Researcher: The target is a RusA-like resolvase, and the binder is a nanobody, numbered sequentially rather than by an antibody scheme.

Target sequence: MTAPFEVRIDLPWSRPPLTANQRMHWAAKAKTTREVRAAAAVIARNLPRADRLVVTLHYQPSQNRRRDRHNLWPTVKALVDGLVDAGVVPDDDTEHVSTPEPVIHTPASTAALWLVLHYPTTEVS

Starting nanobody: QLQLVESGGGLVQAGGSMRLSCAASRNVEDLFVGWHRQAPGKQRELVAKIFLDNPEYADSVKGRFTISRDNTKNTVYLQMNSLKVEDTAVYYCAASTAVRPRSYWGQGTQVTVSS

Predicted starting complex, target first:
Amino acid sequence: MTAPFEVRIDLPWSRPPLTANQRMHWAAKAKTTREVRAAAAVIARNLPRADRLVVTLHYQPSQNRRRDRHNLWPTVKALVDGLVDAGVVPDDDTEHVSTPEPVIHTPASTAALWLVLHYPTTEVS
Amino acid sequence: QLQLVESGGGLVQAGGSMRLSCAASRNVEDLFVGWHRQAPGKQRELVAKIFLDNPEYADSVKGRFTISRDNTKNTVYLQMNSLKVEDTAVYYCAASTAVRPRSYWGQGTQVTVSS
């Protein structure tokens, strides 16, 4: 049995690279999606593997503007796909990955975007 | 363990150009790498950072400075154009891990811009 733990992962973008309300040519959106997925896979190469994982996106904006957490799902999806590509979890289905609502923090002088991965308790015989 | 060594600093006239180099002791492809600067009596500030092919810049240098890297040489560059006297500072190379963030710093290189 291993104790649960969390891992913080800083991301290279200071704001979400993909949003559901973003107007973008489809080719640019596809390109950005591939870039986000690839970056996540590179970052995740040496992360512990798990059968189950909780993945939460955190965003701290620099400006006080109205934001809808649901617009962040495309970024979450691409990031999780990258974790699967790196082998951190076997698949992105609900048996393996839980994605709680993204957390949008109160603004700060420097914007930041990060993941928190929660590794649940594992039973070891 | 990561060592960072800056080079390329010196004296340059305002309006001129200079390129700084940061040589890493190992591959840094999966690290955030960037440049900070500190002028006398001021706090250290971020100038530019890059992860993979995603650069970001401070507003004060946007359009004048370009960060890039050469992974075959484990080297990160800062191309500084249209230099101003206010760019005078010690420039530090920094790298940080994405996972469980931890920072590494070089020794710094002096850039002096004369009018």

How does the starting design sit?

Modeller: Every structure and binding outcome here is a computational prediction, not a measurement. The nanobody covers a target strand, the loop after it and a neighbouring helix. In CDR3, A98 and R100 form backbone hydrogen bonds with the strand's D10 and R8. A98 also touches target I43, while V99, R100 and P101 meet target L47, V7 and D10, respectively.

In CDR1, F32 lies across target D10, L11 and P12, and D30 forms a salt bridge with target R45. In CDR2, F51 spans target P12, A39 and I43, L52 also meets A39, and E56 hydrogen-bonds to target S14. This design is our baseline until a mutant outscores it.

Researcher: What does P101→Y do in CDR3?

Modeller: It scores far below the baseline. Proline rests against target D10, but with tyrosine the nanobody cannot be placed reliably. The bulky ring may fit poorly there, though there are no dependable contacts to confirm that.

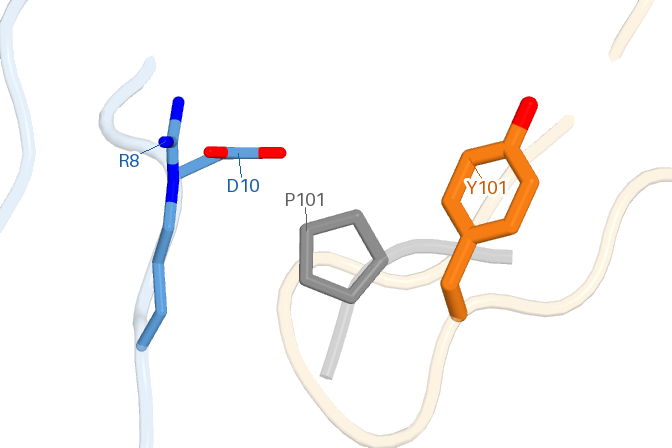
P101→Y beside target R8 and D10, with the old side chain gray, the new one orange and target residues blue. Here and below, any dashes link polar atoms that lie close in one sampled model; only those that persist from model to model count as bonds in the text.

Researcher: And N54→S, in CDR2?

Modeller: It scores about level, so we keep asparagine. Its glancing contact with target W13 disappears with the shorter serine, suggesting that it contributes little.

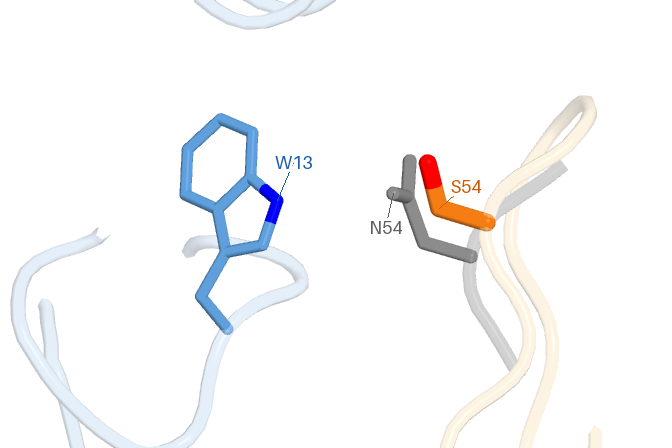
N54→S beside target W13.

Researcher: What about R100→G in CDR3?

Modeller: By the model, it is about as likely to bind, and the baseline stands. Arginine's contact with target V7 and backbone bond to R8 give way to a faint touch on R8, and binder P101 leaves target D10. Meanwhile, F51 gains target V42, and N54 meets target P12 and hydrogen-bonds to W13. The gains may offset the losses.

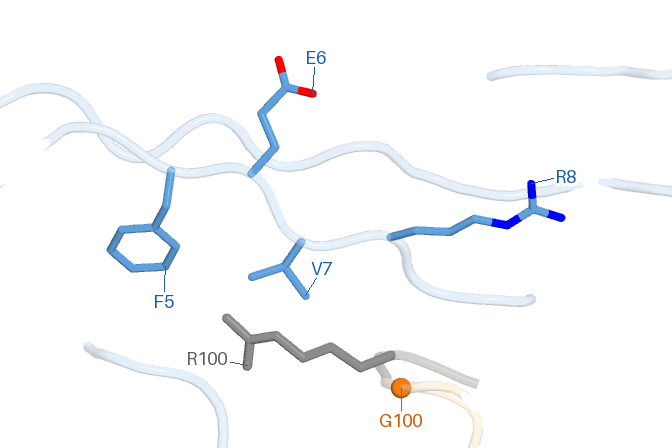
R100→G with target F5, E6, V7 and R8.

Researcher: How does P101→R fare?

Modeller: It scores above the baseline and replaces it. Where proline simply touches target D10, the positively charged arginine forms a salt bridge. That plausibly outweighs having the target's positive R8 nearby. CDR2 gains too: N54 contacts and hydrogen-bonds to target W13, and E56 settles against target S14.

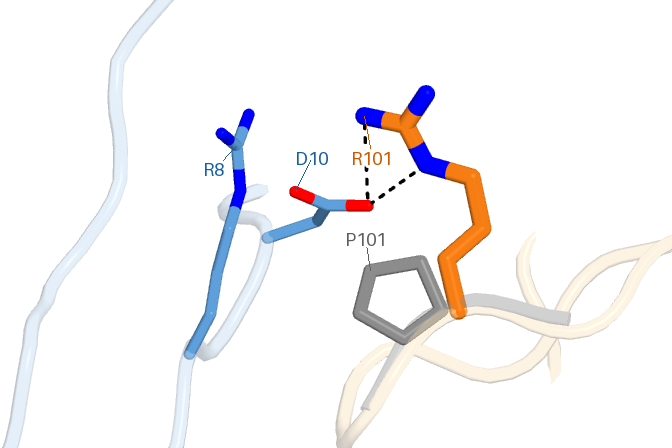
P101→R beside target R8 and D10.

Researcher: What happens with A98→P, also in CDR3?

Modeller: This mutant is more likely to bind, by the model, so P98 joins R101 in the baseline. Proline retains alanine's backbone bond to target D10 and its contact with I43. Binder F32 now reaches I43 too, and F51 reaches target V42. Proline restricts the backbone, so it may hold the loop in a shape that suits this surface.

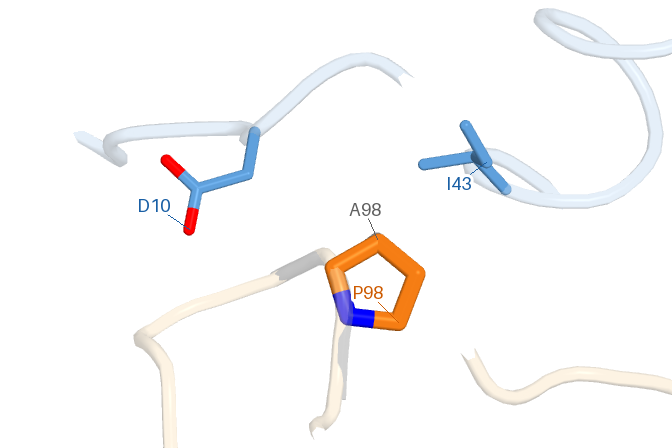
A98→P with target D10 and I43.

Researcher: And E29→D in CDR1?

Modeller: The score hardly moves, and E29 stays. Neither acidic side chain engages the target consistently, so shortening it probably matters little.

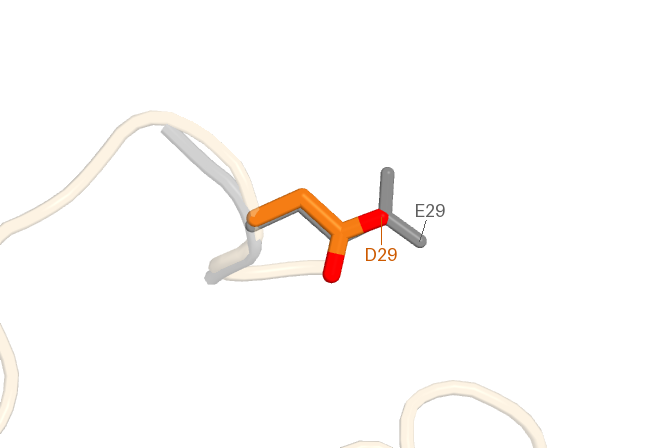
E29→D, with no target residue near enough to draw.

Researcher: What about T97→A in CDR3?

Modeller: It scores below the baseline and is dropped. Threonine only grazes target D10; alanine loses that touch, and binder F32 loses target I43. The cost may be indirect, with a polar side chain here helping to arrange the loops.

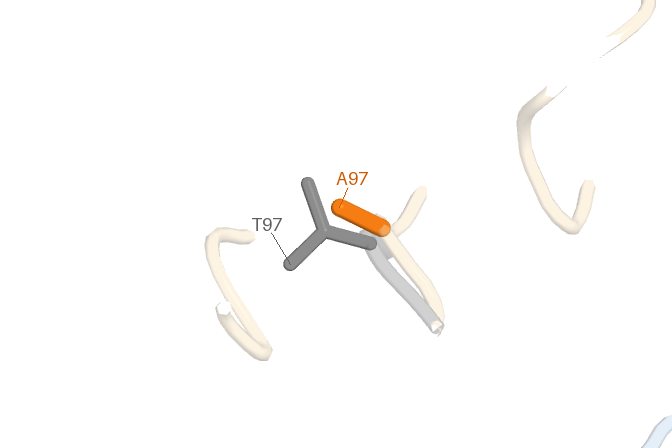
T97→A, with no target residue within drawing range.

Researcher: How about F32→Y + L52→V + R101→N, one change in each CDR?

Modeller: By the model, that mutant is far less likely to bind. Y32 adds a hydrogen bond to the backbone of target D10 but loses I43. The shorter V52 keeps target V42 and loses A39. Neutral N101 only brushes target D10, without the salt bridge. Any of these losses could contribute, and none of the changes is kept.

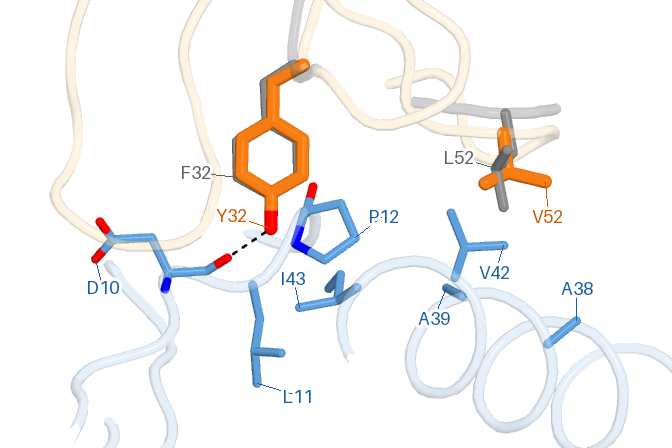
F32→Y and L52→V amid target D10 to P12, A38, A39, V42 and I43.

Researcher: And F32→Y + N54→Y + R100→G?

Modeller: It scores below the baseline, which stays. This time Y32 gains the bond to target D10 while keeping phenylalanine's contacts. Y54 leans on target E35, whereas asparagine skims both E35 and W13. G100 loses the backbone bond to target R8, and binder L52 loses target A39. Since R100→G alone is neutral in the starting design, suspicion falls on the tyrosines, but neither is isolated.

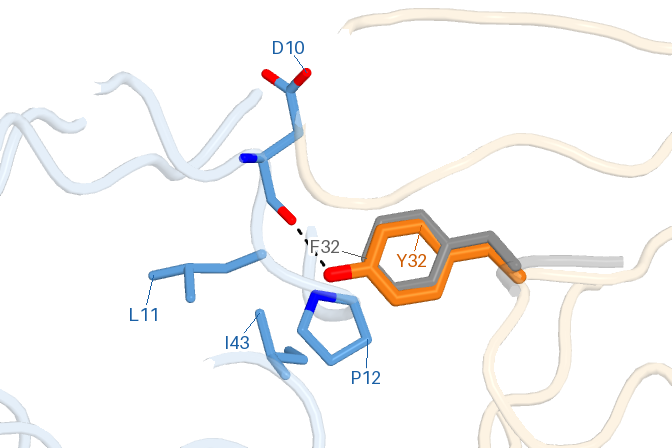
F32→Y with target D10, L11, P12 and I43.

Researcher: What comes of N54→G + P98→T + R101→K?

Modeller: It scores far below the baseline and is set aside. G54 gives up asparagine's light contacts. T98 preserves the bond to target D10 and the contact with I43, but binder F32 loses I43. K101, though still positive, scarcely reaches target D10. Losing both proline's rigidity and the salt bridge is a plausible explanation.

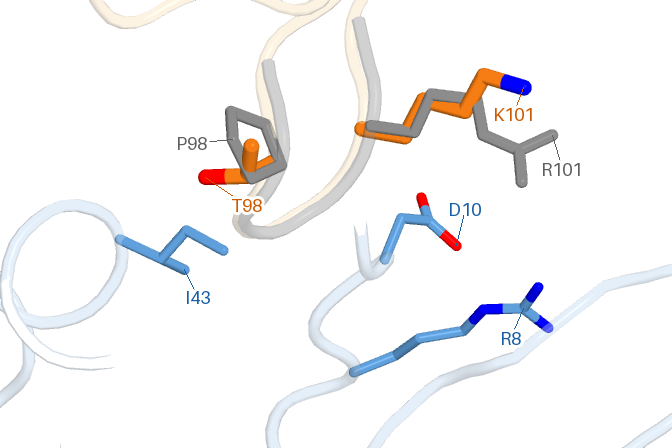
P98→T and R101→K with target R8, D10 and I43.

Researcher: And S103→T, toward the end of CDR3?

Modeller: The model finds it about equally likely to bind, so serine remains. Neither residue has a lasting contact with the target, which presumably leaves the extra methyl group little to do.

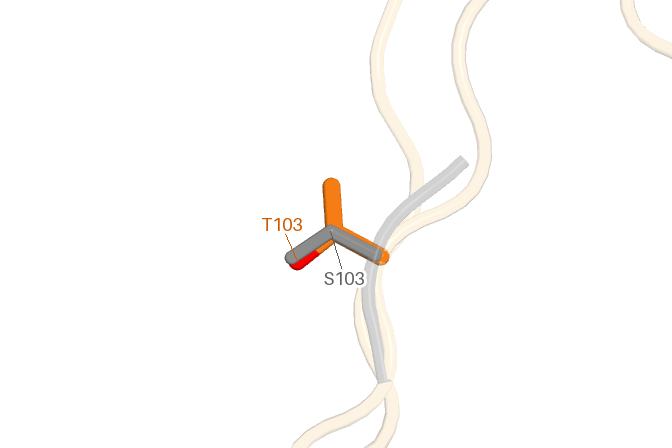
S103→T, with no target residue close enough to show.

Researcher: What does N54→I + T97→N + R100→T do?

Modeller: It scores above the baseline, and all three changes carry forward. I54 lies against target P12 and W13, replacing a marginal polar contact with a hydrophobic one suited to those rings. N97 loses the light touch on target D10, and T100 loses the backbone bond to target R8.

Binder R101 now contacts R8 and hydrogen-bonds to its backbone, still touching D10 but without the salt bridge. P98 gains packing against target D10, while F32 loses target I43. I54 is an appealing explanation, but the rearranged CDR3 could matter as much.

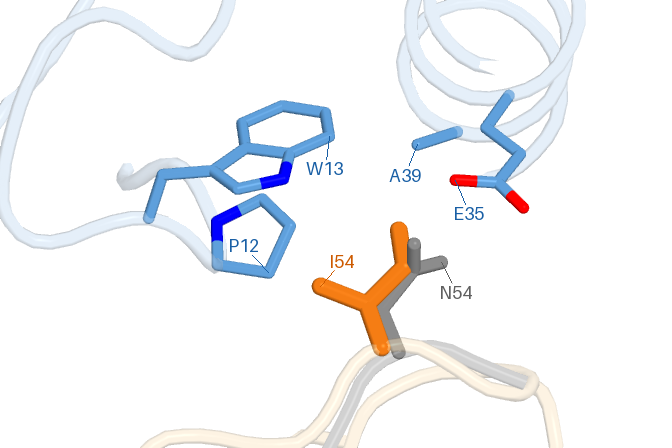
N54→I with target P12, W13, E35 and A39.

Researcher: How does F32→L + I54→Y + R101→K compare?

Modeller: It is much less likely to bind, by the model, and the baseline holds. L32 keeps target P12 but loses D10 and L11. Y54 trades target P12 and W13 for E35. K101 reproduces arginine's contacts, so the thinner packing around the target loop seems the likelier cause.

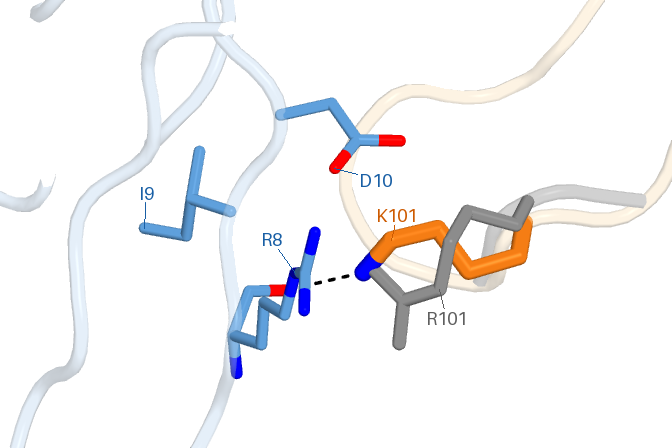
R101→K beside target R8, I9 and D10.

Researcher: What about D30→F + E56→Y + R101→I?

Modeller: That scores far below the baseline and is not kept. F30 meets target V42 and R45, where aspartate only grazes V42, and binder I54 gains target E35. However, Y56 merely touches target S14, losing glutamate's hydrogen bonds there and its W13 contact. I101 lets go of target R8 and D10. The added packing apparently cannot make up for those polar anchors.

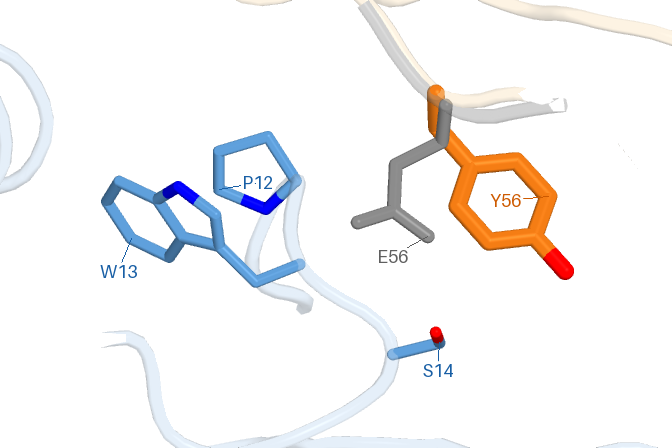
E56→Y beside target P12, W13 and S14.

Researcher: And E29→N + F32→V + F51→Y?

Modeller: Binding is far less likely, by the model, so the baseline is unchanged. N29 loses a faint contact with target V42. Small V32 retains only target P12, and the more polar Y51 keeps target P12 and I43 but loses A39 and V42.

Elsewhere, binder K49 gains target W13 and a hydrogen bond to P12's backbone, I54 shifts from target P12 to E35, and P98 loses its packing against target D10. Disturbing both phenylalanines probably drives the decline, though their effects cannot be separated.

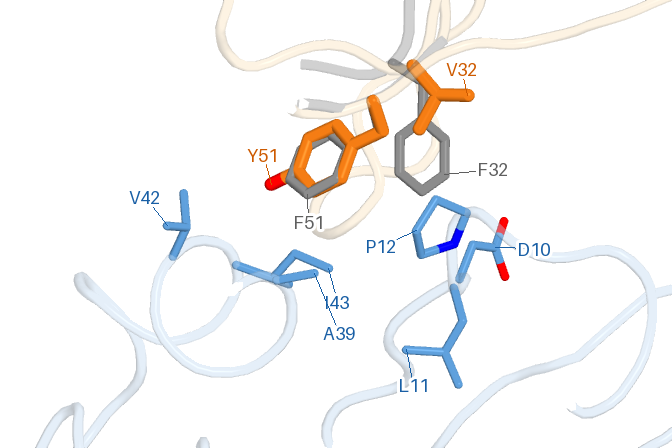
F51→Y and F32→V with target D10 to P12, A39, V42 and I43.

Researcher: What happens with D30→T + F32→N + L52→I?

Modeller: The mutant scores far below the baseline and is dropped. T30 skims target V42, as aspartate does. Polar N32 loses all of phenylalanine's contacts, and I52 holds target V42 but not A39. Binder D53 also ends up near target E35, both negative, and R101 loses its bond to target R8's backbone. Removing the ring at 32 is my leading suspect.

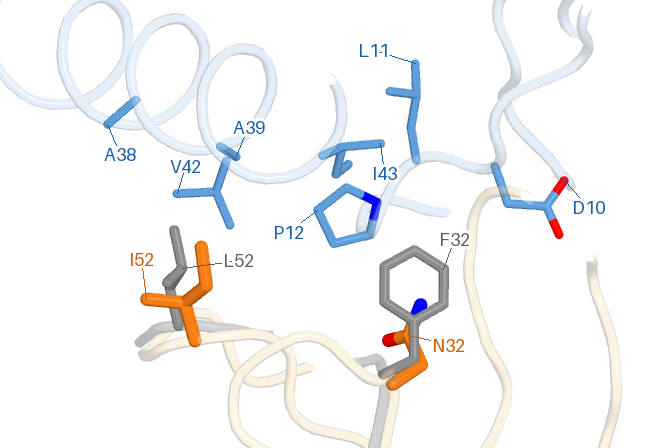
L52→I and F32→N amid target D10 to P12, A38, A39, V42 and I43.

Researcher: How does F51→L + E56→K + V99→I fare?

Modeller: It scores below the baseline, which remains. L51 keeps only target I43, losing P12, A39 and V42. K56 still hydrogen-bonds to target S14 but loses the backbone bond and the packing against W13 and S14. I99 keeps target L47 and exchanges I9 for I43.

Binder E29 gains a salt bridge with target R45 and L52 gains target A38, while R101 loses its bond to target R8's backbone. The losses seem to outweigh the gains, with no single change clearly responsible.

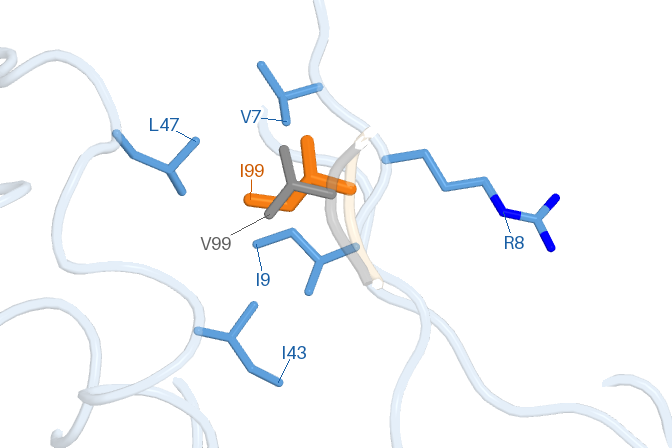
V99→I with target V7, R8, I9, I43 and L47.

Researcher: Which design is best overall?

Modeller: The one carrying N54→I + T97→N + A98→P + R100→T + P101→R. It scores far above the start, and its interface is predicted with confidence.

Final nanobody: QLQLVESGGGLVQAGGSMRLSCAASRNVEDLFVGWHRQAPGKQRELVAKIFLDIPEYADSVKGRFTISRDNTKNTVYLQMNSLKVEDTAVYYCAASNPVTRRSYWGQGTQVTVSS

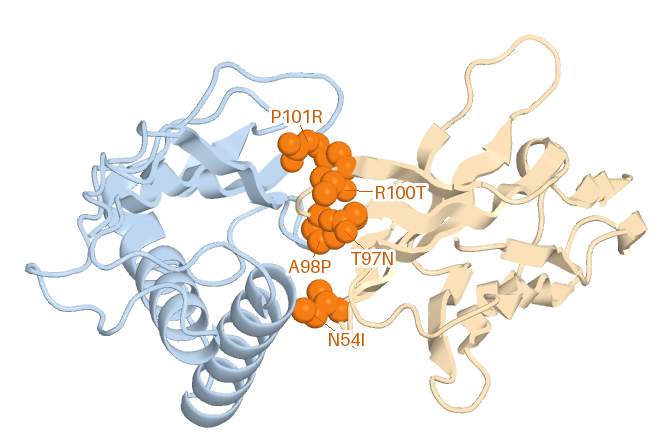
The final complex, with the target pale blue, the binder pale orange and side chains that differ from the start as orange spheres.

Researcher: So what does this target want from a binder?

Modeller: The predictions favor a hydrophobic centre with polar anchors on either side. Binder F32 covers target D10 to P12, and F51 bridges P12 and the helix. Aliphatic side chains extend that patch: L52 on target A39 and V42, I54 on target P12 and W13, and V99 on target I9 and L47.

On one side, E56 hydrogen-bonds to target S14. On the other, a rigid P98 pairs with target D10's backbone, and a long, hydrogen-bond-donating R101 reaches target R8 and D10, even without a salt bridge. P98 and R101 each improve the prediction as single changes; the other preferences are inferred from contacts and combined changes.

The predictions disfavor tyrosine at 101 and alanine at 97, as well as combinations that replace either phenylalanine or E56. An extra hydrogen bond or salt bridge does not rescue those mutants, and conservative changes at binder positions 29 and 103 make little difference.